Side chain swaps in a minibinder for acyl-CoA thioesterase YneP

The target is the bacterial acyl-CoA thioesterase YneP: MRQNSFSFRVRYGETDQMGIVYHGNYAQYLEMGRVEWLRALGVTYKSMEENGIMLPVISLHIDYKKSALYDDLITVETTLKKQPLVKIEFDYKIYNETKELLAEANTVLAFMDKHTNRPLKCPDYIFEKINF

The starting minibinder is: QTAELEVLDEEVAYDEKMDGTILFIDGEVTVTDEDGETETLPFTLLMYFQRDENGELSEDPTIAYSVQADSKYVEAASAAVEAYAEERAAERLQ

Backbone model:
């Protein structure tokens, strides 16, 4: 599986006084997208952490195209960019209900041991579920 | 500002599933700022070398690293780790 889509409503607390989503909140939208991408693969962040694996973001790029507004139904399209070895990389496209592109983004995350903070290769049980 | 990297430990492992070689490096980066103030930051580095079509280790390994994050010198230390990884990639495991 390379792509997953996840939709949600923009909440009042995510917007400024003009009803426009504050740009810093897009990082959380990306997180929702990749969390649901992994869940669709059968892997939860919670189960990863219970297995001693953390997945910190090491780079984040966002290109803003059009404002998102309070109460918009937005869709985060999350795509696995390449086979993960020691990093996992996602591309994102964010759309409103009328299919207008609101933002494009990319994140790179590293697999890390929760207790030692050492980098790890992609765990076998995750790697085996990915057909790239 | 200068950054000096020291390797303290090195471990090589083989990944049978992917036919790859993993290099684990632990060490420290000592950063000296323009005022002569210094701090030594520990780091860990993983380099994953895939094999090419001829069975030889790739010159372009995938890397991941961790540096002490609560230091004002973390960016300089990270740059030093990245530079070291690039040099080591050219040398592979030799």
């Amino acid at each position: 599986m390379r792509q997953n889509s996840f939709s949600f409503r923009v909440r009042y607390g995510e917007t400024d006084q003009m009803g426009i989503v504050y740009h810093g909140n897009y990082a959380q939208y990306l997180e929702m997208g990749r969390v649901e991408w992994l869940r669709a693969l059968g892997v939860t962040y919670k189960s990863m952490e219970e297995n001693g694996i953390m997945l910190p973001v090491i780079s984040l790029h966002i290109d803003y195209k059009k404002s998102a507004l309070y109460d918009d139904l937005i869709t985060v399209e999350t795509t696995l960019k390449k086979q993960p070895l020691v990093k996992i990389e996602f591309d994102y496209k964010i759309y409103n209900e009328t299919k207008e592109l609101l933002a494009e983004a990319n994140t790179v995350l590293a697999f890390m041991d929760k207790h030692t903070n050492r980098p790890l290769k992609c765990p076998d049980y995750i790697f085996e579920k990915i057909n790239f | 500002q200068t950054a000096e990297l020291e390797v303290l430990d090195e471990e090589v492992a083989y990944d049978e599933k992917m036919d790859g070689t993993i290099l684990f490096i632990d060490g420290e980066v000592t950063v000296t700022d323009e005022d002569g103030e210094t701090e030594t930051l520990p780091f860990t580095l993983l380099m994953y070398f895939q094999r090419d079509e001829n069975g030889e280790l790739s010159e372009d390994p995938t890397i991941a690293y961790s540096v002490q994050a609560d230091s004002k010198y973390v960016e300089a230390a990270s740059a030093a780790v990245e530079a070291y990884a690039e040099e080591r990639a050219a040398e592979r495991l030799q």

Every structure here, and the effect of every swap, is inferred by computation rather than measured.

1. The first candidate carries T44F in strand 3 of the binder, where threonine rests against the target loop residues R118 and P119. Were the binder to take on T44F, the predicted result would be essentially no change in binding. Phenylalanine meets the same residues, and elsewhere the binder's K17 picks up contact with the target's F127. The ring seems to fit without a net benefit, so the starting design remains the baseline, meaning the best design so far.

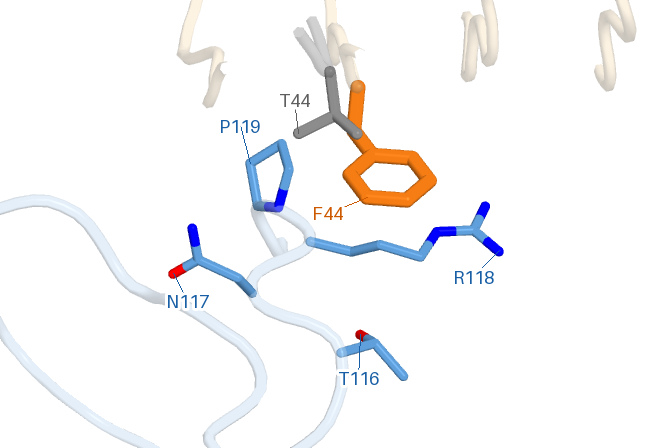
T44F beside target residues T116, N117, R118 and P119, with the old side chain in gray, the new one in orange and the target's residues in blue. Throughout, dashed lines are the polar contacts of just the one model drawn; the text goes by what most predictions agree on, which may be fewer bonds.

2. Further along strand 3, L46F replaces a leucine that nestles against the target's V86, P119 and L120. One would expect this variant, compared with the baseline, to bind the target far more weakly. No reliable bound arrangement emerges. Both side chains are hydrophobic, so the likely problem is shape: a broad, rigid ring may not fit where leucine does.

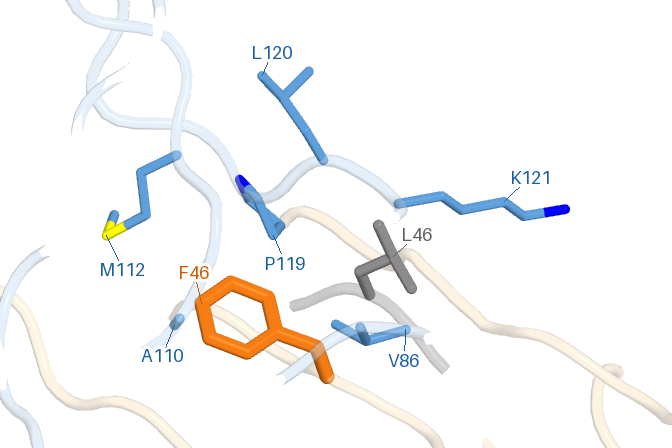
L46F among target residues V86, A110, M112, P119, L120 and K121.

3. The swap F24D puts an acid in strand 2 of the binder, in place of a ring that lies against the target's R118. With F24D in place, the binder is predicted to underperform the baseline by a wide margin. Its position on the target becomes uncertain. Aspartate could in principle pair with arginine, but this short side chain probably cannot replace the broad surface of a ring.

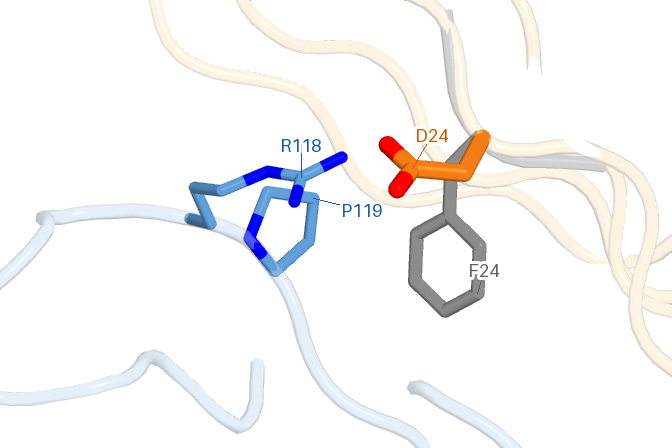
F24D laid onto the earlier design's pose, with target residues R118 and P119.

4. The swap L46M gives the binder a methionine where leucine touches the target's V86, P119 and L120. Next to the baseline, the L46M variant is predicted to bind the target much worse. There is no trustworthy complex to inspect. Methionine is nonpolar and close to leucine in size, but unbranched and more flexible, which suggests that the site depends on leucine's particular shape.

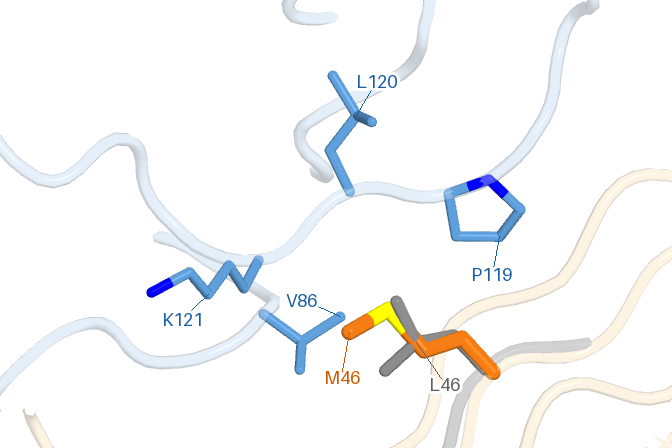
L46M with target residues V86, P119, L120 and K121.

5. With T44W, the binder threonine beside the target's R118 and P119 becomes the largest aromatic residue. Were the binder to take on this swap, the expected result would be a large loss of binding. The candidate cannot be placed on the target with confidence. Since phenylalanine is tolerated here, tryptophan's double ring probably exceeds the room available.

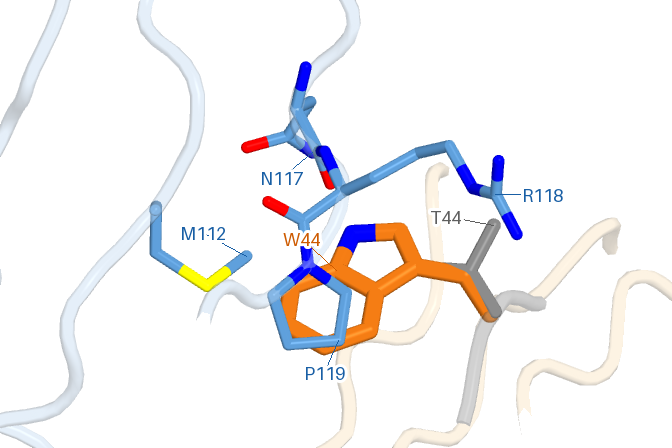
T44W overlaid on the earlier design's pose, with target residues M112, N117, R118 and P119.

6. In a binder loop, Q50K replaces a neutral glutamine that leans on the target's L85. One would expect the Q50K variant to bind more weakly than the baseline. Its contacts cannot be read reliably. A positive charge may be unwelcome beside a hydrophobic leucine, on a stretch of the target that already carries K82 and K87.

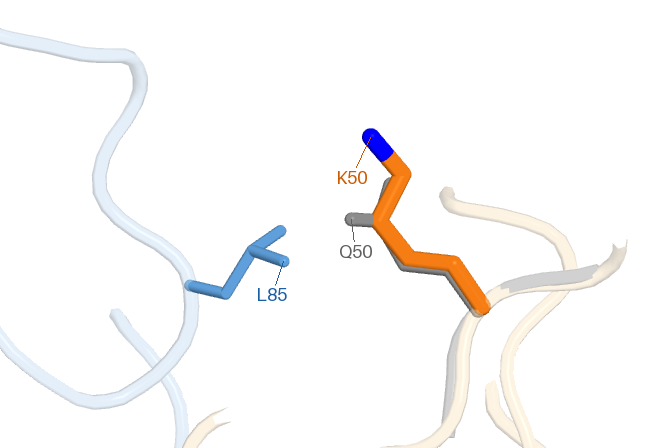
Q50K next to target residue L85.

7. The swap F24V exchanges the binder's strand 2 ring, which touches the target's R118, for a small branched side chain. With F24V in place, the binder falls far below the baseline in predicted binding. No dependable pose is found. Valine is hydrophobic and well suited to strands, yet it suffers as aspartate does, so the position appears to need the size or flatness of an aromatic ring.

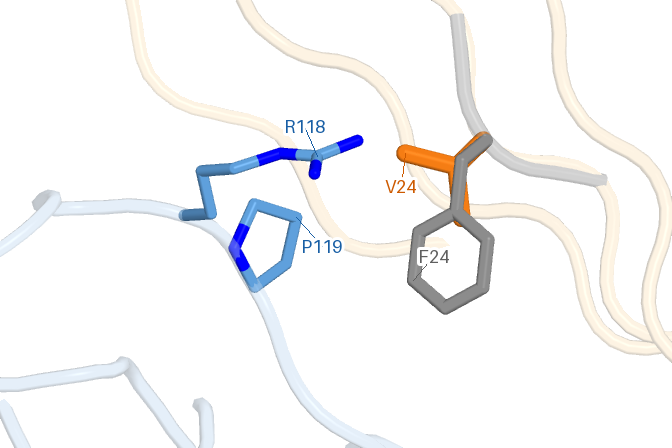
F24V set onto the earlier design's pose, with target residues R118 and P119.

8. In strand 4 of the binder, A64G removes a methyl group that sits against the target's V86. Next to the baseline, the A64G variant is computed to bind the target far worse. How it would sit on the target is unclear. Glycine may leave a gap in the packing, and its flexibility may loosen the strand just where the binder's I63 makes a backbone hydrogen bond to the target's K87.

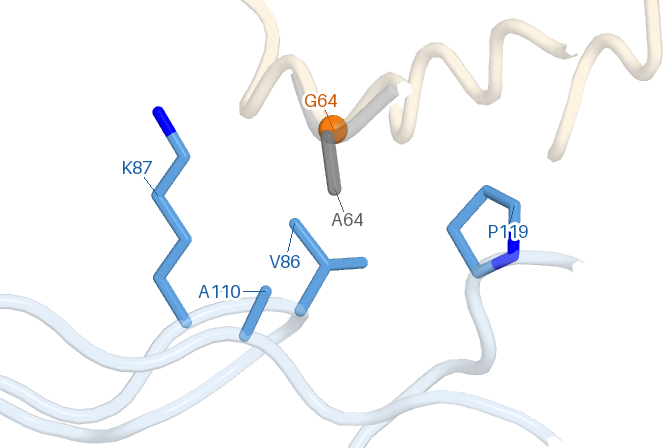
A64G laid onto the earlier design's pose, with target residues V86, K87, A110 and P119.

9. The swap M18F alters a binder loop methionine that contacts F127 in a target helix. Were the binder to take on M18F, the predicted result would be a severe loss of binding. The modelled complex is too uncertain to show new contacts. Aromatic rings often pack well together, but this spot may require a side chain that can bend around the target's ring.

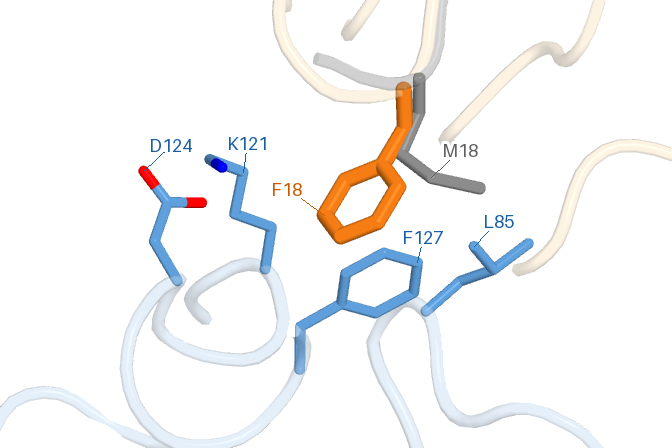
M18F overlaid on the earlier design's pose, with target residues L85, K121, D124 and F127.

10. The swap F24Y adds a hydroxyl to the binder ring that lies against the target's R118. One would expect this variant, compared with the baseline, to bind the target more tightly. Tyrosine only grazes the target's R118 and P119, so the contacts do not explain the gain, though it does keep the ring that aspartate and valine lack. F24Y is carried forward into the new baseline.

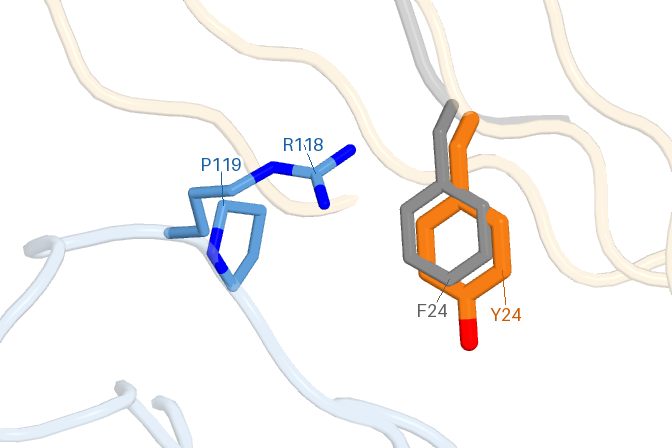
F24Y beside target residues R118 and P119.

11. In strand 4, T62E replaces a binder threonine that touches the target's V86. With T62E in place, the binder is predicted to outperform the baseline. Glutamate forms a salt bridge with the target's K82 and hydrogen bonds to the backbone of L85, V86 and K87, while also lying against those residues. Its reach and negative charge probably suit a site that offers both a lysine and backbone NH groups. The baseline now carries F24Y and T62E.

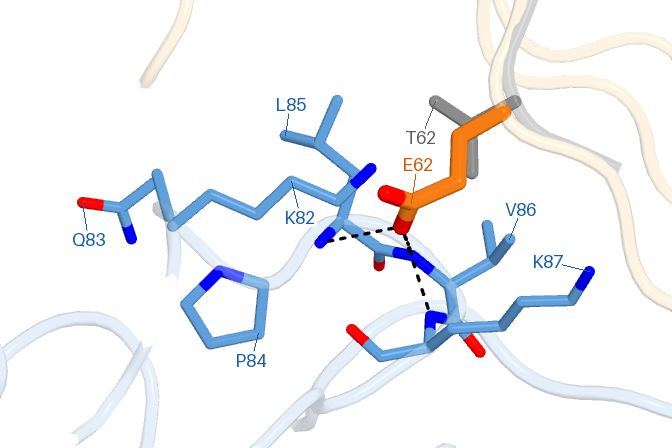
T62E with the target segment from K82 to K87.

12. The swap T44F returns, now alongside Y24 and E62, again replacing the binder threonine that meets the target's R118 and P119. Next to the baseline, this variant is predicted to bind the target better. The partners are unchanged, although the ring may cover more of the proline and of the arginine's nonpolar stem. The contacts do not show why a swap that was neutral in candidate 1 helps here, but its value evidently depends on the rest of the binder. T44F joins the baseline.

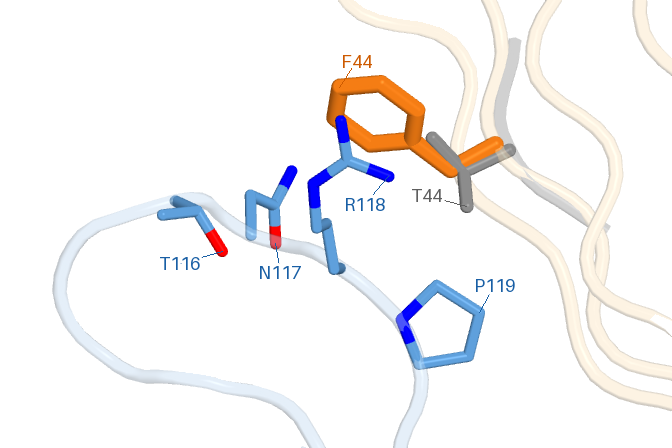
T44F near target residues T116, N117, R118 and P119.

13. In strand 1 of the binder, A13E changes an alanine that has no lasting contact with the target. Were the binder to take on A13E, the expected result would be little or no change in binding. The glutamate makes a salt bridge with the target's K121, while the binder's D15 stops packing against that lysine. One interaction may simply offset the other, and the swap is not kept.

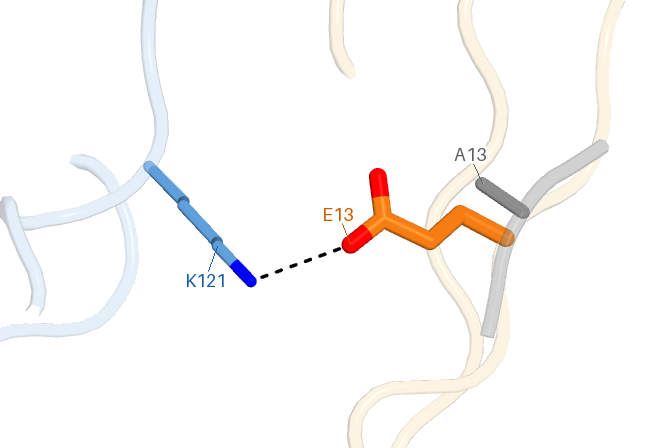
A13E next to target residue K121.

14. The swap K17A shortens a binder loop lysine that lies along the target's helical D124, F127 and E128 and forms a salt bridge with E128. One would expect the K17A variant to bind about as tightly as the baseline. Alanine retains only the contact with F127. The salt bridge therefore seems to add little, as is common for charge pairs exposed to water. The baseline keeps K17.

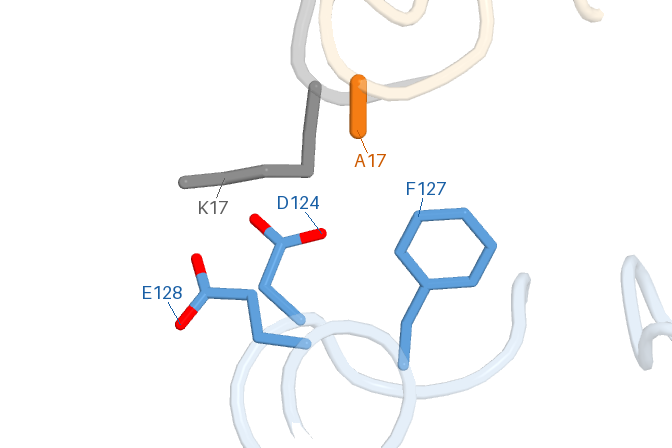
K17A with target residues D124, F127 and E128.

15. The swap E62F puts a ring in place of the binder glutamate that pairs with the target's K82 and hydrogen bonds to the backbone from L85 to K87. With E62F in place, the binder is predicted to trail the baseline badly. No convincing pose remains. Phenylalanine can make none of those polar interactions, and since threonine supports a complex without them, the ring's bulk may add to the damage.

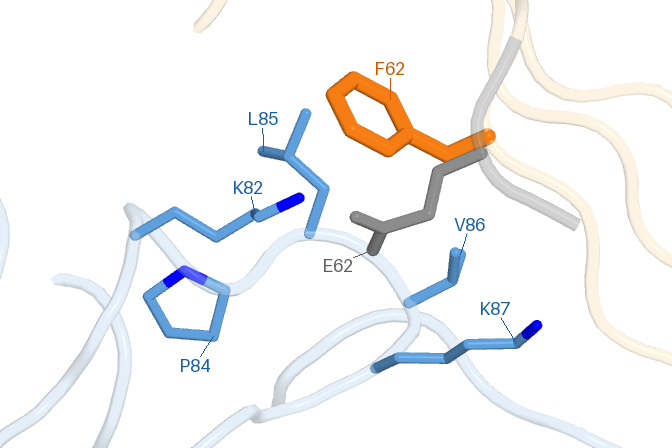
E62F among target residues K82, P84, L85, V86 and K87.

16. The swap L46W enlarges the binder's strand 3 leucine, which contacts the target's V86, P119 and L120. Next to the baseline, the L46W variant is expected to bind the target far worse. Its placement is unresolved. As with phenylalanine and methionine, hydrophobicity alone seems insufficient, and tryptophan probably crowds a closely fitted site.

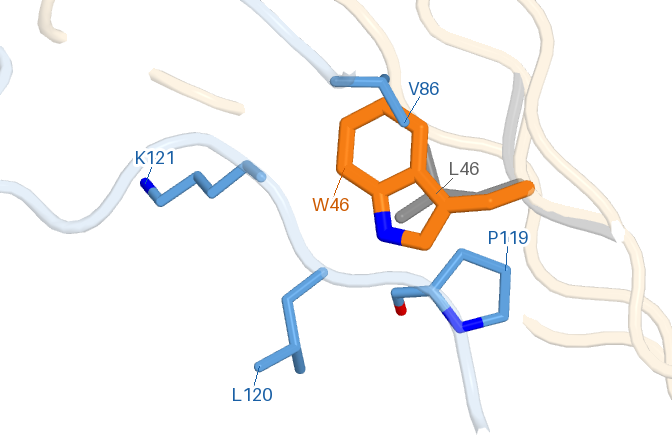
L46W with target residues V86, P119, L120 and K121.

17. The swap L46D puts a short, charged side chain where the same binder leucine meets the target's V86, P119 and L120. Were the binder to take on L46D, the predicted result would be a large loss of binding. Aspartate reaches only P119, and new contacts from the binder's M18 to the target's K121 and from the binder's A64 to P119 do not compensate. The likely costs are lost hydrophobic packing and a charge held against a nonpolar patch. The baseline is unchanged.

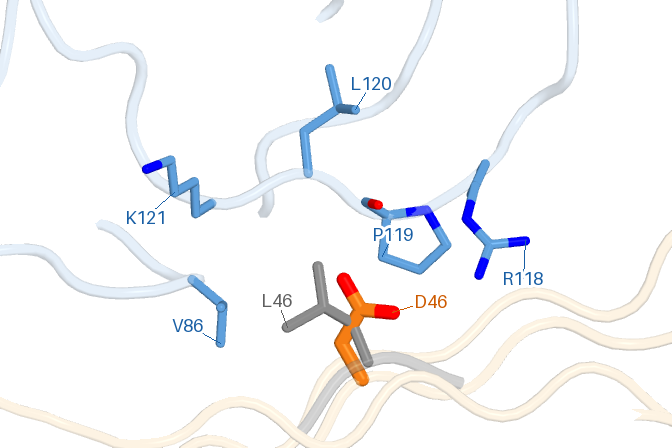
L46D with target residues V86, R118, P119, L120 and K121.

The best design overall is candidate 12, which combines F24Y, T44F and T62E and is predicted to bind far better than the start, with a confidently modelled interface.

Its sequence is: QTAELEVLDEEVAYDEKMDGTILYIDGEVTVTDEDGETETLPFFLLMYFQRDENGELSEDPEIAYSVQADSKYVEAASAAVEAYAEERAAERLQ

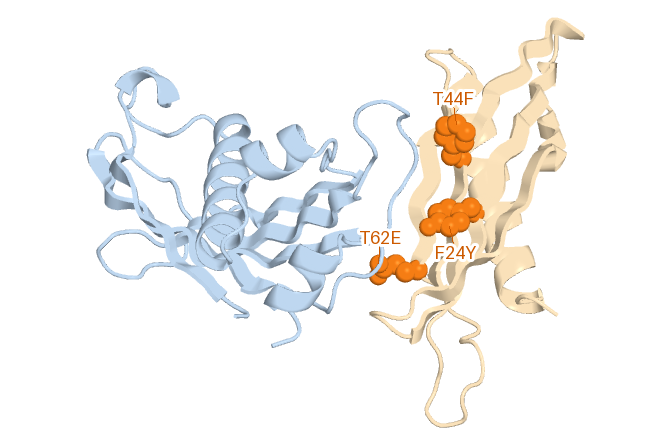
The whole final complex, with the target in pale blue, the binder in pale orange and the side chains from F24Y, T44F and T62E as orange spheres.

Against YneP, the predictions favor a close nonpolar fit to the target's L85, V86, P119 and L120. Binder position 46 is best left as leucine, since aromatic, flexible and charged replacements all fare far worse. Alanine at 64 is strongly preferred to glycine, and glutamine at 50 is preferred to lysine. The binder's Y48 also touches this patch, and its I63 and S66 hydrogen bond to the target's K87 and N117 respectively, but these positions are untested.

Around that patch, the predictions favor glutamate at binder position 62, where it reaches the target's K82 and the nearby backbone. Near the target's R118 and P119, they favor single aromatic rings: tyrosine at binder position 24 and, with Y24 and E62 present, phenylalanine at 44. Against the target's F127, methionine at binder position 18 suits much better than phenylalanine.

The other choices to avoid in the binder are small side chains at 24, tryptophan at 44 and phenylalanine at 62. Adding a salt bridge at 13 or removing one at 17 barely moves predicted binding, so side chain shape and the polar contacts of E62 deserve attention first.